# Fitting a helical minibinder to the loops of a RidA protein

A tyrosine, the only aromatic residue in the site, marks the surface studied here on a RidA family protein from Paenibacillus. An aspartate follows it, and nearby runs a loop rich in valine and glycine. No binder described here was made or assayed: structures and outcomes alike are computed.

Target sequence: MTNKTSLPFSLSSRLGSAVYVSGQVGLDPVSGAVVGPTLEEQTVQTMRNIQSILKGEGLDFSDVKKVSVYLIKREFFDEFNEIYVRYFEEPYPARTTIYCDLNYDLLVEIDVVAESNEHAQRCSASG

Starting minibinder, 82 residues: SKREEAHRGLTEEEKRLVDKAFAVFKALFAEGKRKGGRVVMVKSPWSKWLRKNAGDKYEKIYSAANILILAFLEEERRRAQQ

Modelled complex:
């Protein structure tokens, strides 16, 4: 991302095999604008932003073990789940969902914790 | 054109509101640029204005104006790179 602002947090951080991904929102990474007014548009973009960070760590959604979801309205719960389920397969990651205010016209924010397979791969190469 | 795409399927009143919403965004963007603000900070007062002015049509007009806004922002980015 060539137009990323300098904010006091990392896109991701590691603790052992765990990769913690900072909360992502429905911003277009090129323009910096909220992608649209709807929960679906923002959730889809949020998931794309998470996917980009995971790919940079050599991971994907199947490696996610914990998801934190922040929605501005209780009324969004069912619609959010219909969108969310597109990105995961059973067994689903652990999840917390809460309702709170968000900046600007953002409707949803999501962070994840994923598990890296680096140790398993390097052990199999044992030299 | 992007304006034709943004106007597709809209009434004449809705087209005028889309054009006005885009003009309001451009004015706020110009002010924000002089102050060094991020694009998302410009869009927040813009969406508040739109909520007041579009009523029940907020999502429709937002989405239509956004076609123009995203194209405008892409052009602004290109010019800043030259």

The binder's third helix meets the target's Leu27, Gly32 to Val34, Tyr104 and Asp105. Its fourth helix follows the target loop from Val30 to Pro37. Each mutant is built on the current lead, initially the starting design, and compared with it. Substitutions always refer to the binder.

## 1. S63R

With S63R, the modelled interaction gets weaker. The binder's Ser63, on the fourth helix, only grazes the target's Pro37 and Glu41. Arginine could in principle pair with that glutamate, but the mutant cannot be placed reliably on the target, so the cause of the loss is unclear.

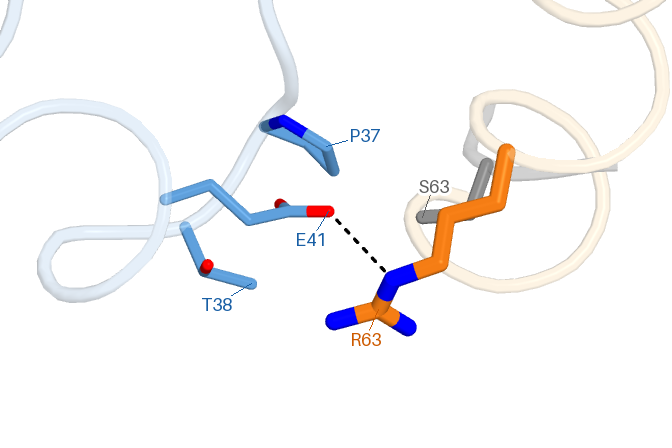
S63R near the target's Pro37, Thr38 and Glu41, with the old side chain gray, the new one orange and target residues blue. Throughout, dashed lines are the polar contacts of just the one model drawn; the description keeps to bonds found in a majority of the models.

## 2. S47F and Y62L

Together, S47F and Y62L are predicted to be strongly deleterious. The binder's Ser47, on the third helix, rests against the target's Asp105. Its Tyr62, on the fourth, hydrogen-bonds to that aspartate and covers the target's Gly36 and Pro37. The mutant has no dependable binding geometry, and either the added bulk or the lost phenol could be responsible.

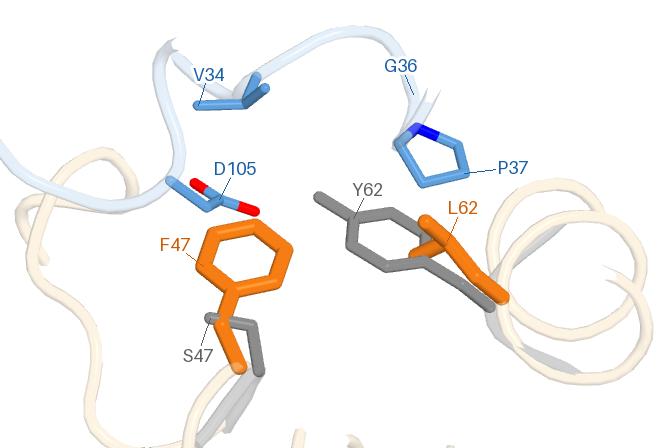
Y62L and S47F, laid onto the earlier design's pose, beside the target's Val34, Gly36, Pro37 and Asp105.

## 3. Y58L

The Y58L mutant is much less likely to bind, by the model. The binder's Tyr58, on the fourth helix, lightly brushes the target's Pro37 and Asp105, and with leucine the complex becomes uncertain. Such light contacts hardly explain the loss; the ring may also support the binder's own fold.

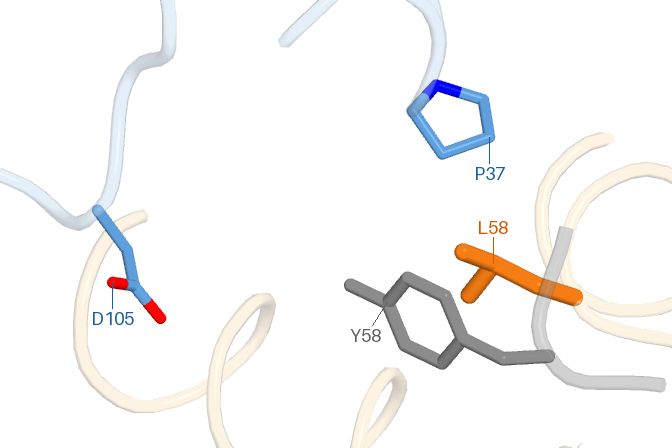
Y58L beside the target's Pro37 and Asp105.

## 4. Y62K

Y62K makes the modelled interaction far weaker, and no trustworthy arrangement emerges. Lysine could offer a positive charge to the target's Asp105, but it lacks the flat face that the binder's Tyr62 lays over Gly36 and Pro37. The ring is probably hard to replace with a flexible chain.

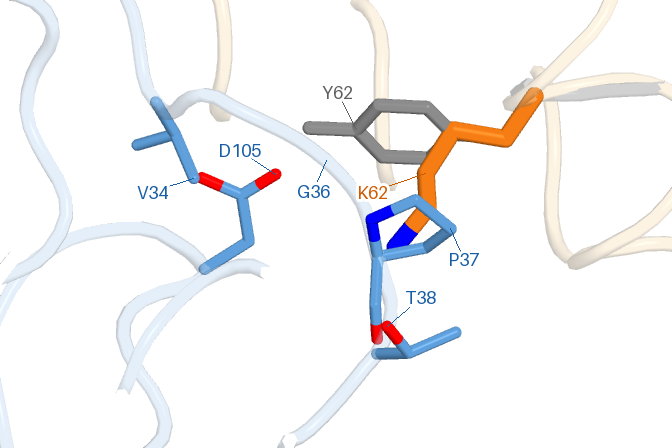
Y62K, overlaid on the earlier design's pose, with the target's Val34, Gly36, Pro37, Thr38 and Asp105.

## 5. R38F and L73F

Combining R38F and L73F is predicted to be highly deleterious. The binder's loop residue Arg38 hydrogen-bonds to the target's Tyr104, which a phenylalanine side chain cannot do. On the fourth helix, Leu73 lies against the target's Ser31. The mutant's position is unresolved, and the two effects cannot be separated.

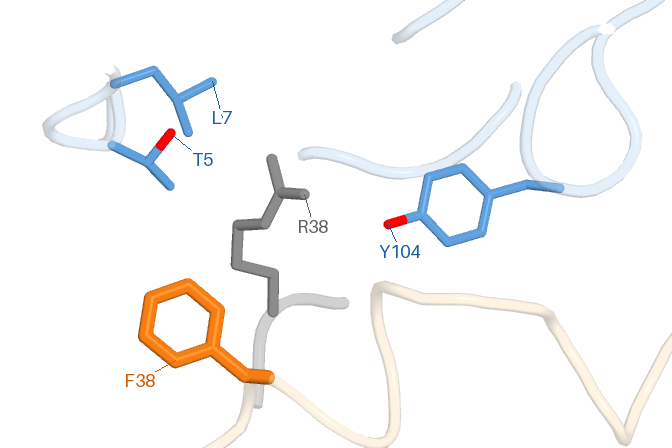
R38F, superposed on the earlier design's pose, near the target's Thr5, Leu7 and Tyr104.

## 6. R38F, Y58F and N66K

A mutant carrying R38F, Y58F and N66K is far less likely to bind, by the model, and finds no convincing placement. It changes both the binder's Arg38, partner of the target's Tyr104, and its Asn66, which hydrogen-bonds from the fourth helix to the target's Val35 backbone. The binder's Tyr58 also loses its hydroxyl. Any of these could contribute.

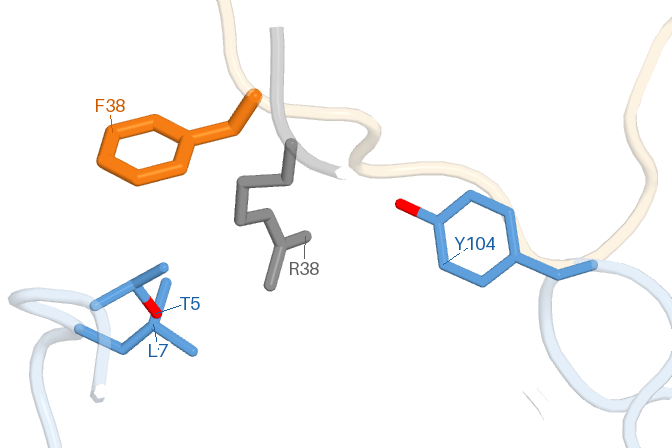
R38F from this mutant, laid onto the earlier design's pose, with the target's Thr5, Leu7 and Tyr104.

## 7. N66S

The modelled interaction weakens with N66S. Serine can form hydrogen bonds, but it is shorter than the binder's Asn66 and may not reach the target's Val35 backbone. That remains an inference, since the mutant's complex is too uncertain to inspect.

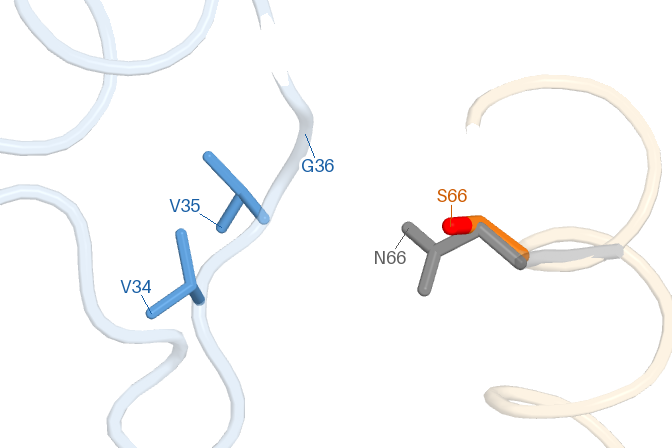
N66S beside the target's Val34, Val35 and Gly36.

## 8. E59M

E59M is predicted to be severely deleterious. The binder's Glu59, on the fourth helix, leans on the target's Pro37. Methionine might seem a good partner for a proline ring, yet the mutant settles into no reliable orientation. The original contact does not explain why.

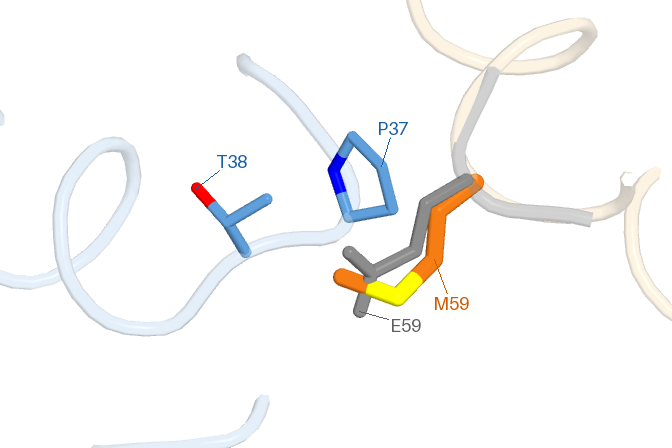
E59M next to the target's Pro37 and Thr38.

## 9. K43R and R77L

With K43R and R77L, the binder is less likely to bind, by the model. Its Lys43, on the third helix, hydrogen-bonds to the target's Val34 backbone, while Arg77, on the fourth, lies against the target's Val30. Arginine keeps the charge and leucine could suit a valine, but the complex is poorly defined and neither substitution can be singled out.

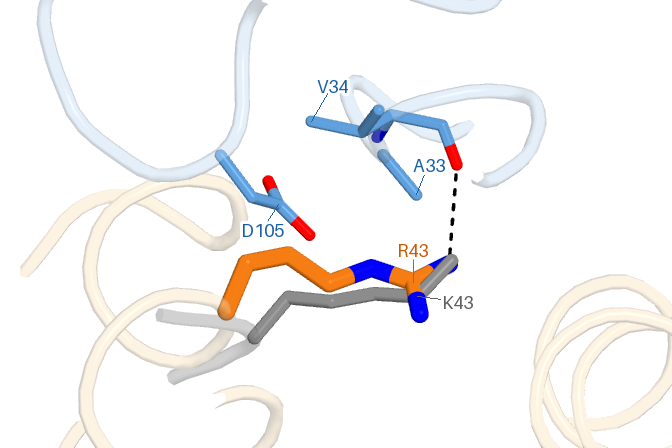
K43R near the target's Ala33, Val34 and Asp105.

## 10. G37K

G37K is predicted to be beneficial, and this mutant becomes the current lead. Position 37 sits in a binder loop, where neither glycine nor lysine keeps up contact with the target. Contacts therefore cannot explain the gain, although replacing a flexible glycine may steady the loop.

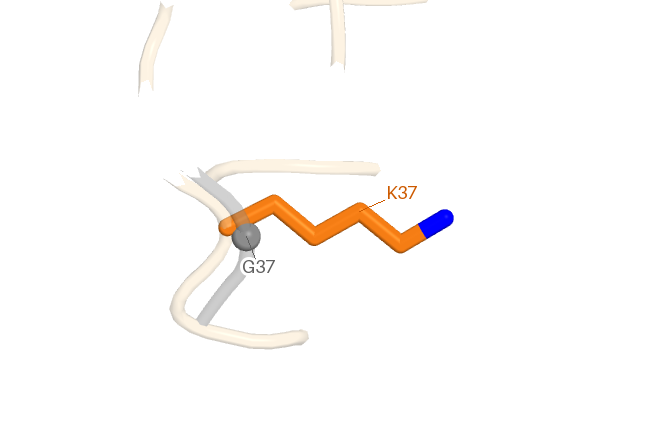
G37K, with no target residue close enough to be drawn.

## 11. Y62F

Under Y62F, the modelled interaction gets weaker. The binder's Phe62 still covers the target's Gly36 and Pro37, but without a hydroxyl it loses the hydrogen bond to Asp105. In this lead, that bond appears to be worth keeping.

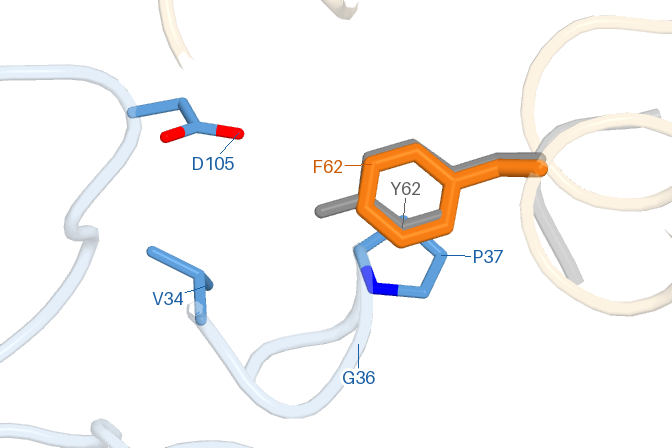
Y62F with the target's Val34, Gly36, Pro37 and Asp105.

## 12. L73F

On its own, L73F is predicted to be deleterious. In the current lead, the binder's Leu73 only skims the target's Ser31 and Ala33, whereas phenylalanine presses against both. Closer contact brings no reward here, perhaps because these small residues offer a large ring little to nestle into.

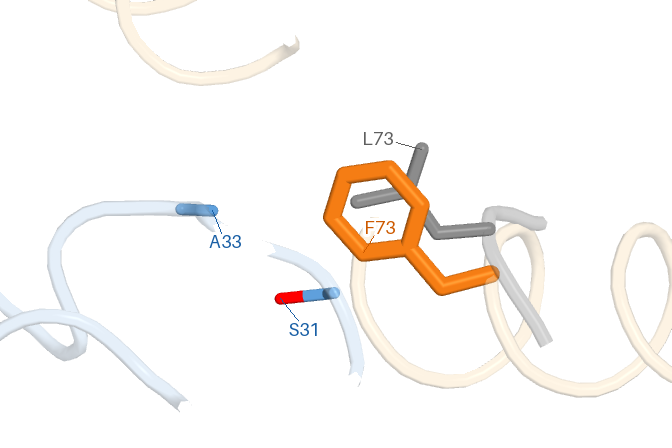
L73F against the target's Ser31 and Ala33.

## 13. Y62Q and L70R

Y62Q with L70R leaves the binder much less likely to bind, by the model. Glutamine removes the ring over the target's Gly36 and Pro37, and arginine adds charge on the fourth helix where the binder's Leu70 grazes the target's Ser31. No clear binding mode remains. The result fits a need for a ring at binder position 62, though L70R may contribute.

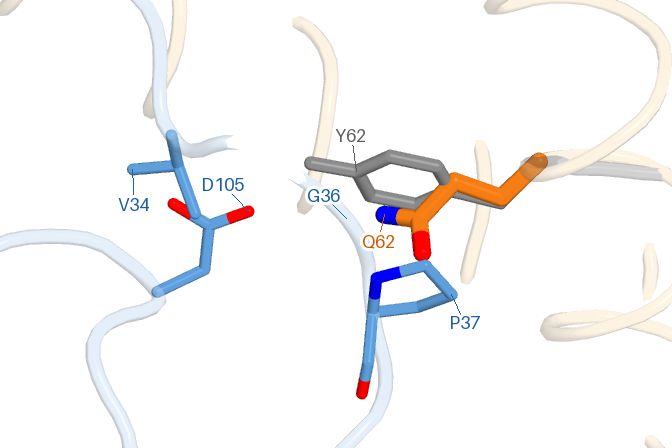
Y62Q, overlaid on the earlier design's pose, near the target's Val34, Gly36, Pro37 and Asp105.

## 14. M41E, K43Y and S63R

With M41E, K43Y and S63R, the modelled interaction gets much stronger, and all three enter the current lead. On the third helix, the binder's new Glu41 lies against the target's Tyr104, as methionine did. Its Tyr43 trades lysine's backbone hydrogen bond for contact with the target's nonpolar Ala33 and Val34. Its Arg63, where serine merely brushed the target's Pro37, forms a salt bridge with the target's own Glu41.

The binder's Asn66 gains a hydrogen bond to the target's Val34 backbone, while its Val39, Val40 and Ser44 lose contacts with Ala33, Gly32 and Tyr104, respectively. S63R alone was predicted to hurt the starting design, so its value may depend on its surroundings. No single substitution can take the credit.

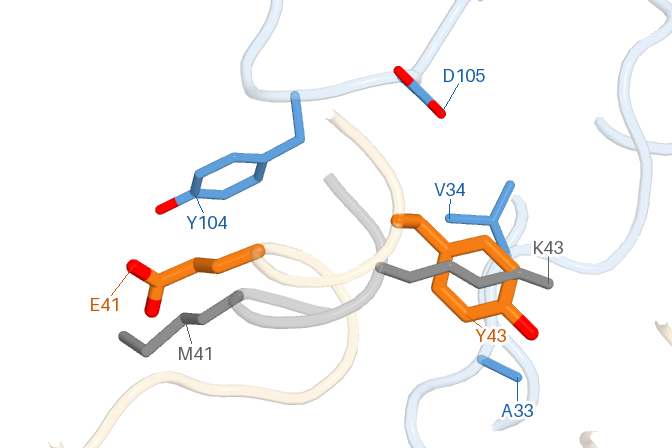
K43Y and M41E with the target's Ala33, Val34, Tyr104 and Asp105.

## 15. S47M and Y62F

The pairing of S47M and Y62F is predicted to be beneficial, and both are carried forward. The binder's Met47 gives up serine's hydrogen bond to the target's Asp105 but lies against both that residue and Val34. Its Phe62 also reaches Val34 while still covering Gly36 and Pro37.

Elsewhere, the binder's Lys48 forms a salt bridge with the target's Asp105, Ser44 returns to Tyr104 and Arg63 meets Pro37, while Asn66 loses its bond to the Val35 backbone. Unlike in mutant 11, the tyrosine being replaced was no longer bonded to Asp105, which may make its hydroxyl dispensable.

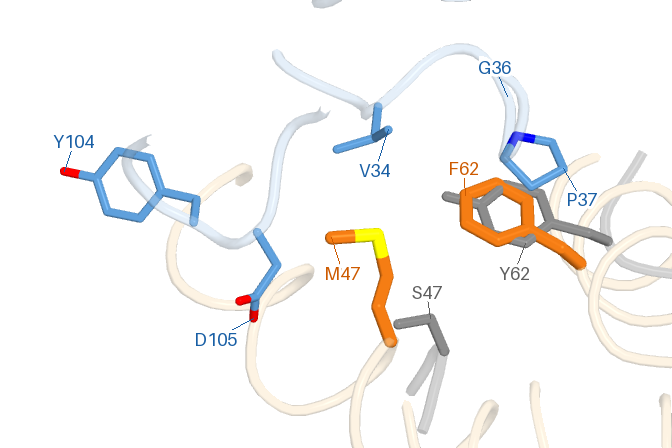
Y62F and S47M among the target's Val34, Gly36, Pro37, Tyr104 and Asp105.

## 16. R38N, Y43W and L70K

R38N, Y43W and L70K together weaken the modelled interaction. The binder's Asn38 loses arginine's bond to the target's Tyr104 and only brushes Lys4 and Thr5. Trp43 stays on the target's Ala33 and Val34 and adds a hydrogen bond to the Gly32 backbone, while the binder's Lys70 and Leu73 settle against Ala33.

However, the binder's Val39, Met47 and Glu59 lose touch with the target's Gly32, Val34 and Thr38, respectively. The bulkier residues may displace their neighbours, but the cause is not isolated.

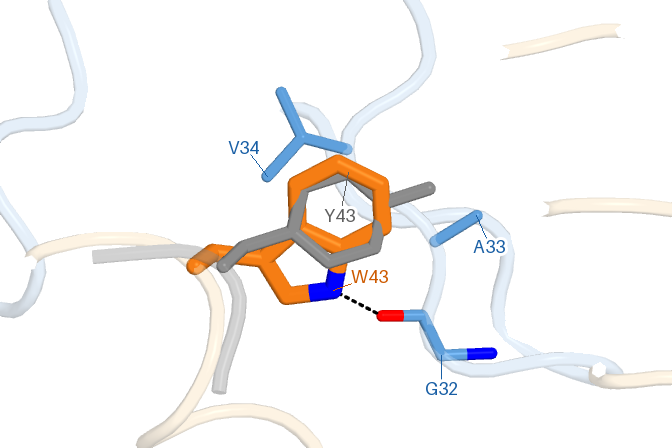
Y43W beside the target's Gly32, Ala33 and Val34.

## 17. Y43A and F62Y

Y43A plus F62Y is predicted to be strongly deleterious. The binder's Ala43 scarcely reaches the target's Val34, and the restored Tyr62 keeps Gly36 and Pro37 but leaves Val34. Although the binder's Val39 gains the target's Ala33, Tyr58 loses Pro37 and Asn66 loses the Val34 backbone. Uncovering that valine is a plausible cause, and both substitutions play into it.

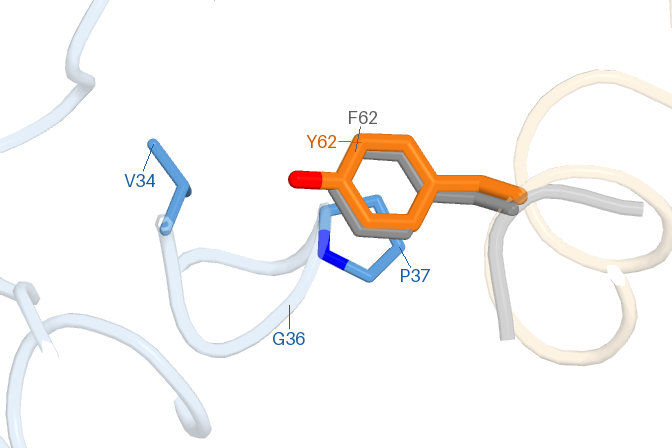
F62Y with the target's Val34, Gly36 and Pro37.

## 18. F62H

The F62H mutant is less likely to bind, by the model. The binder's His62 keeps a ring over the target's Gly36 and Pro37 but loses the contact with Val34. A smaller, more polar ring probably suits this nonpolar patch less well.

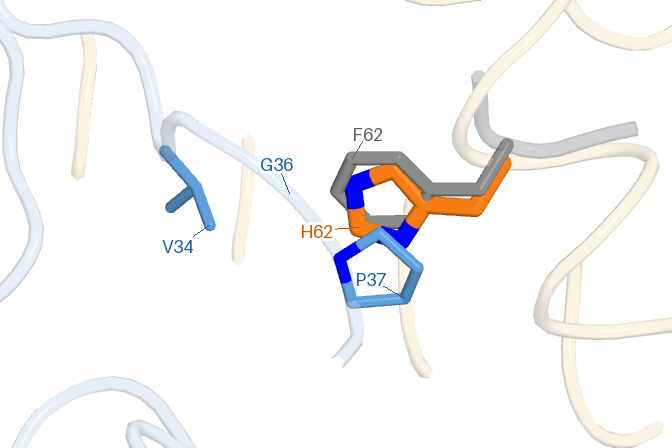
F62H next to the target's Val34, Gly36 and Pro37.

## 19. R38A

R38A is predicted to be neutral, so the current lead stays. The binder's Ala38 loses arginine's hydrogen bond to the target's Tyr104 and makes no lasting contact of its own. That bond seems dispensable here, which cautions against blaming its loss for mutants 5, 6 and 16.

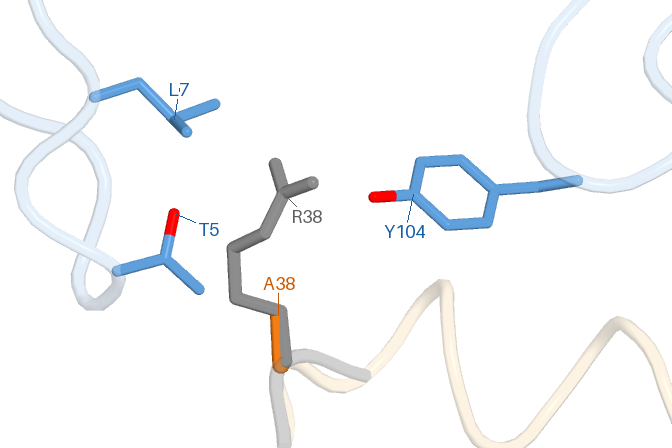
R38A near the target's Thr5, Leu7 and Tyr104.

## The final design

Mutant 15 is the best design overall, carrying G37K, M41E, K43Y, S47M, Y62F and S63R. Its modelled interaction is much stronger than the starting design's, and its interface is predicted with confidence.

Final sequence: SKREEAHRGLTEEEKRLVDKAFAVFKALFAEGKRKGKRVVEVYSPWMKWLRKNAGDKYEKIFRAANILILAFLEEERRRAQQ

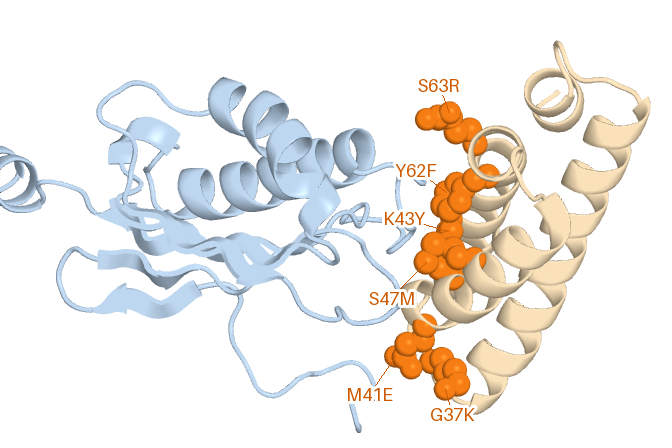
The final complex, with the target pale blue, the binder pale orange and side chains that differ from the start as orange spheres.

## What this target wants from a binder

The predictions favor covering the target's loop from Ala33 to Pro37 with aromatic and nonpolar side chains. The binder's Tyr43, Met47 and Phe62 converge on the target's Val34, while its Tyr58 and Glu59 flank Pro37. Position 62 does best with a six-membered ring: tyrosine where it bonds to the target's Asp105, phenylalanine alongside Met47.

Polar partners surround this patch in the favored design. The binder's Asn66 bonds to the loop backbone, Arg63 pairs with the target's Glu41, and Lys48 and Ser44 engage Asp105. The binder's Val40, Glu41 and Ser44 lie against the target's Tyr104, whose hydrogen bond with Arg38 appears optional. Away from the interface, lysine is favored over glycine at binder position 37.

The predictions argue against nonaromatic residues or histidine at binder position 62, leucine at 58, methionine at 59, serine at 66 and phenylalanine at 73. Several favored residues arrived in groups, and two were unfavorable when tried alone in earlier designs, so they are best kept in the combinations in which they were modelled.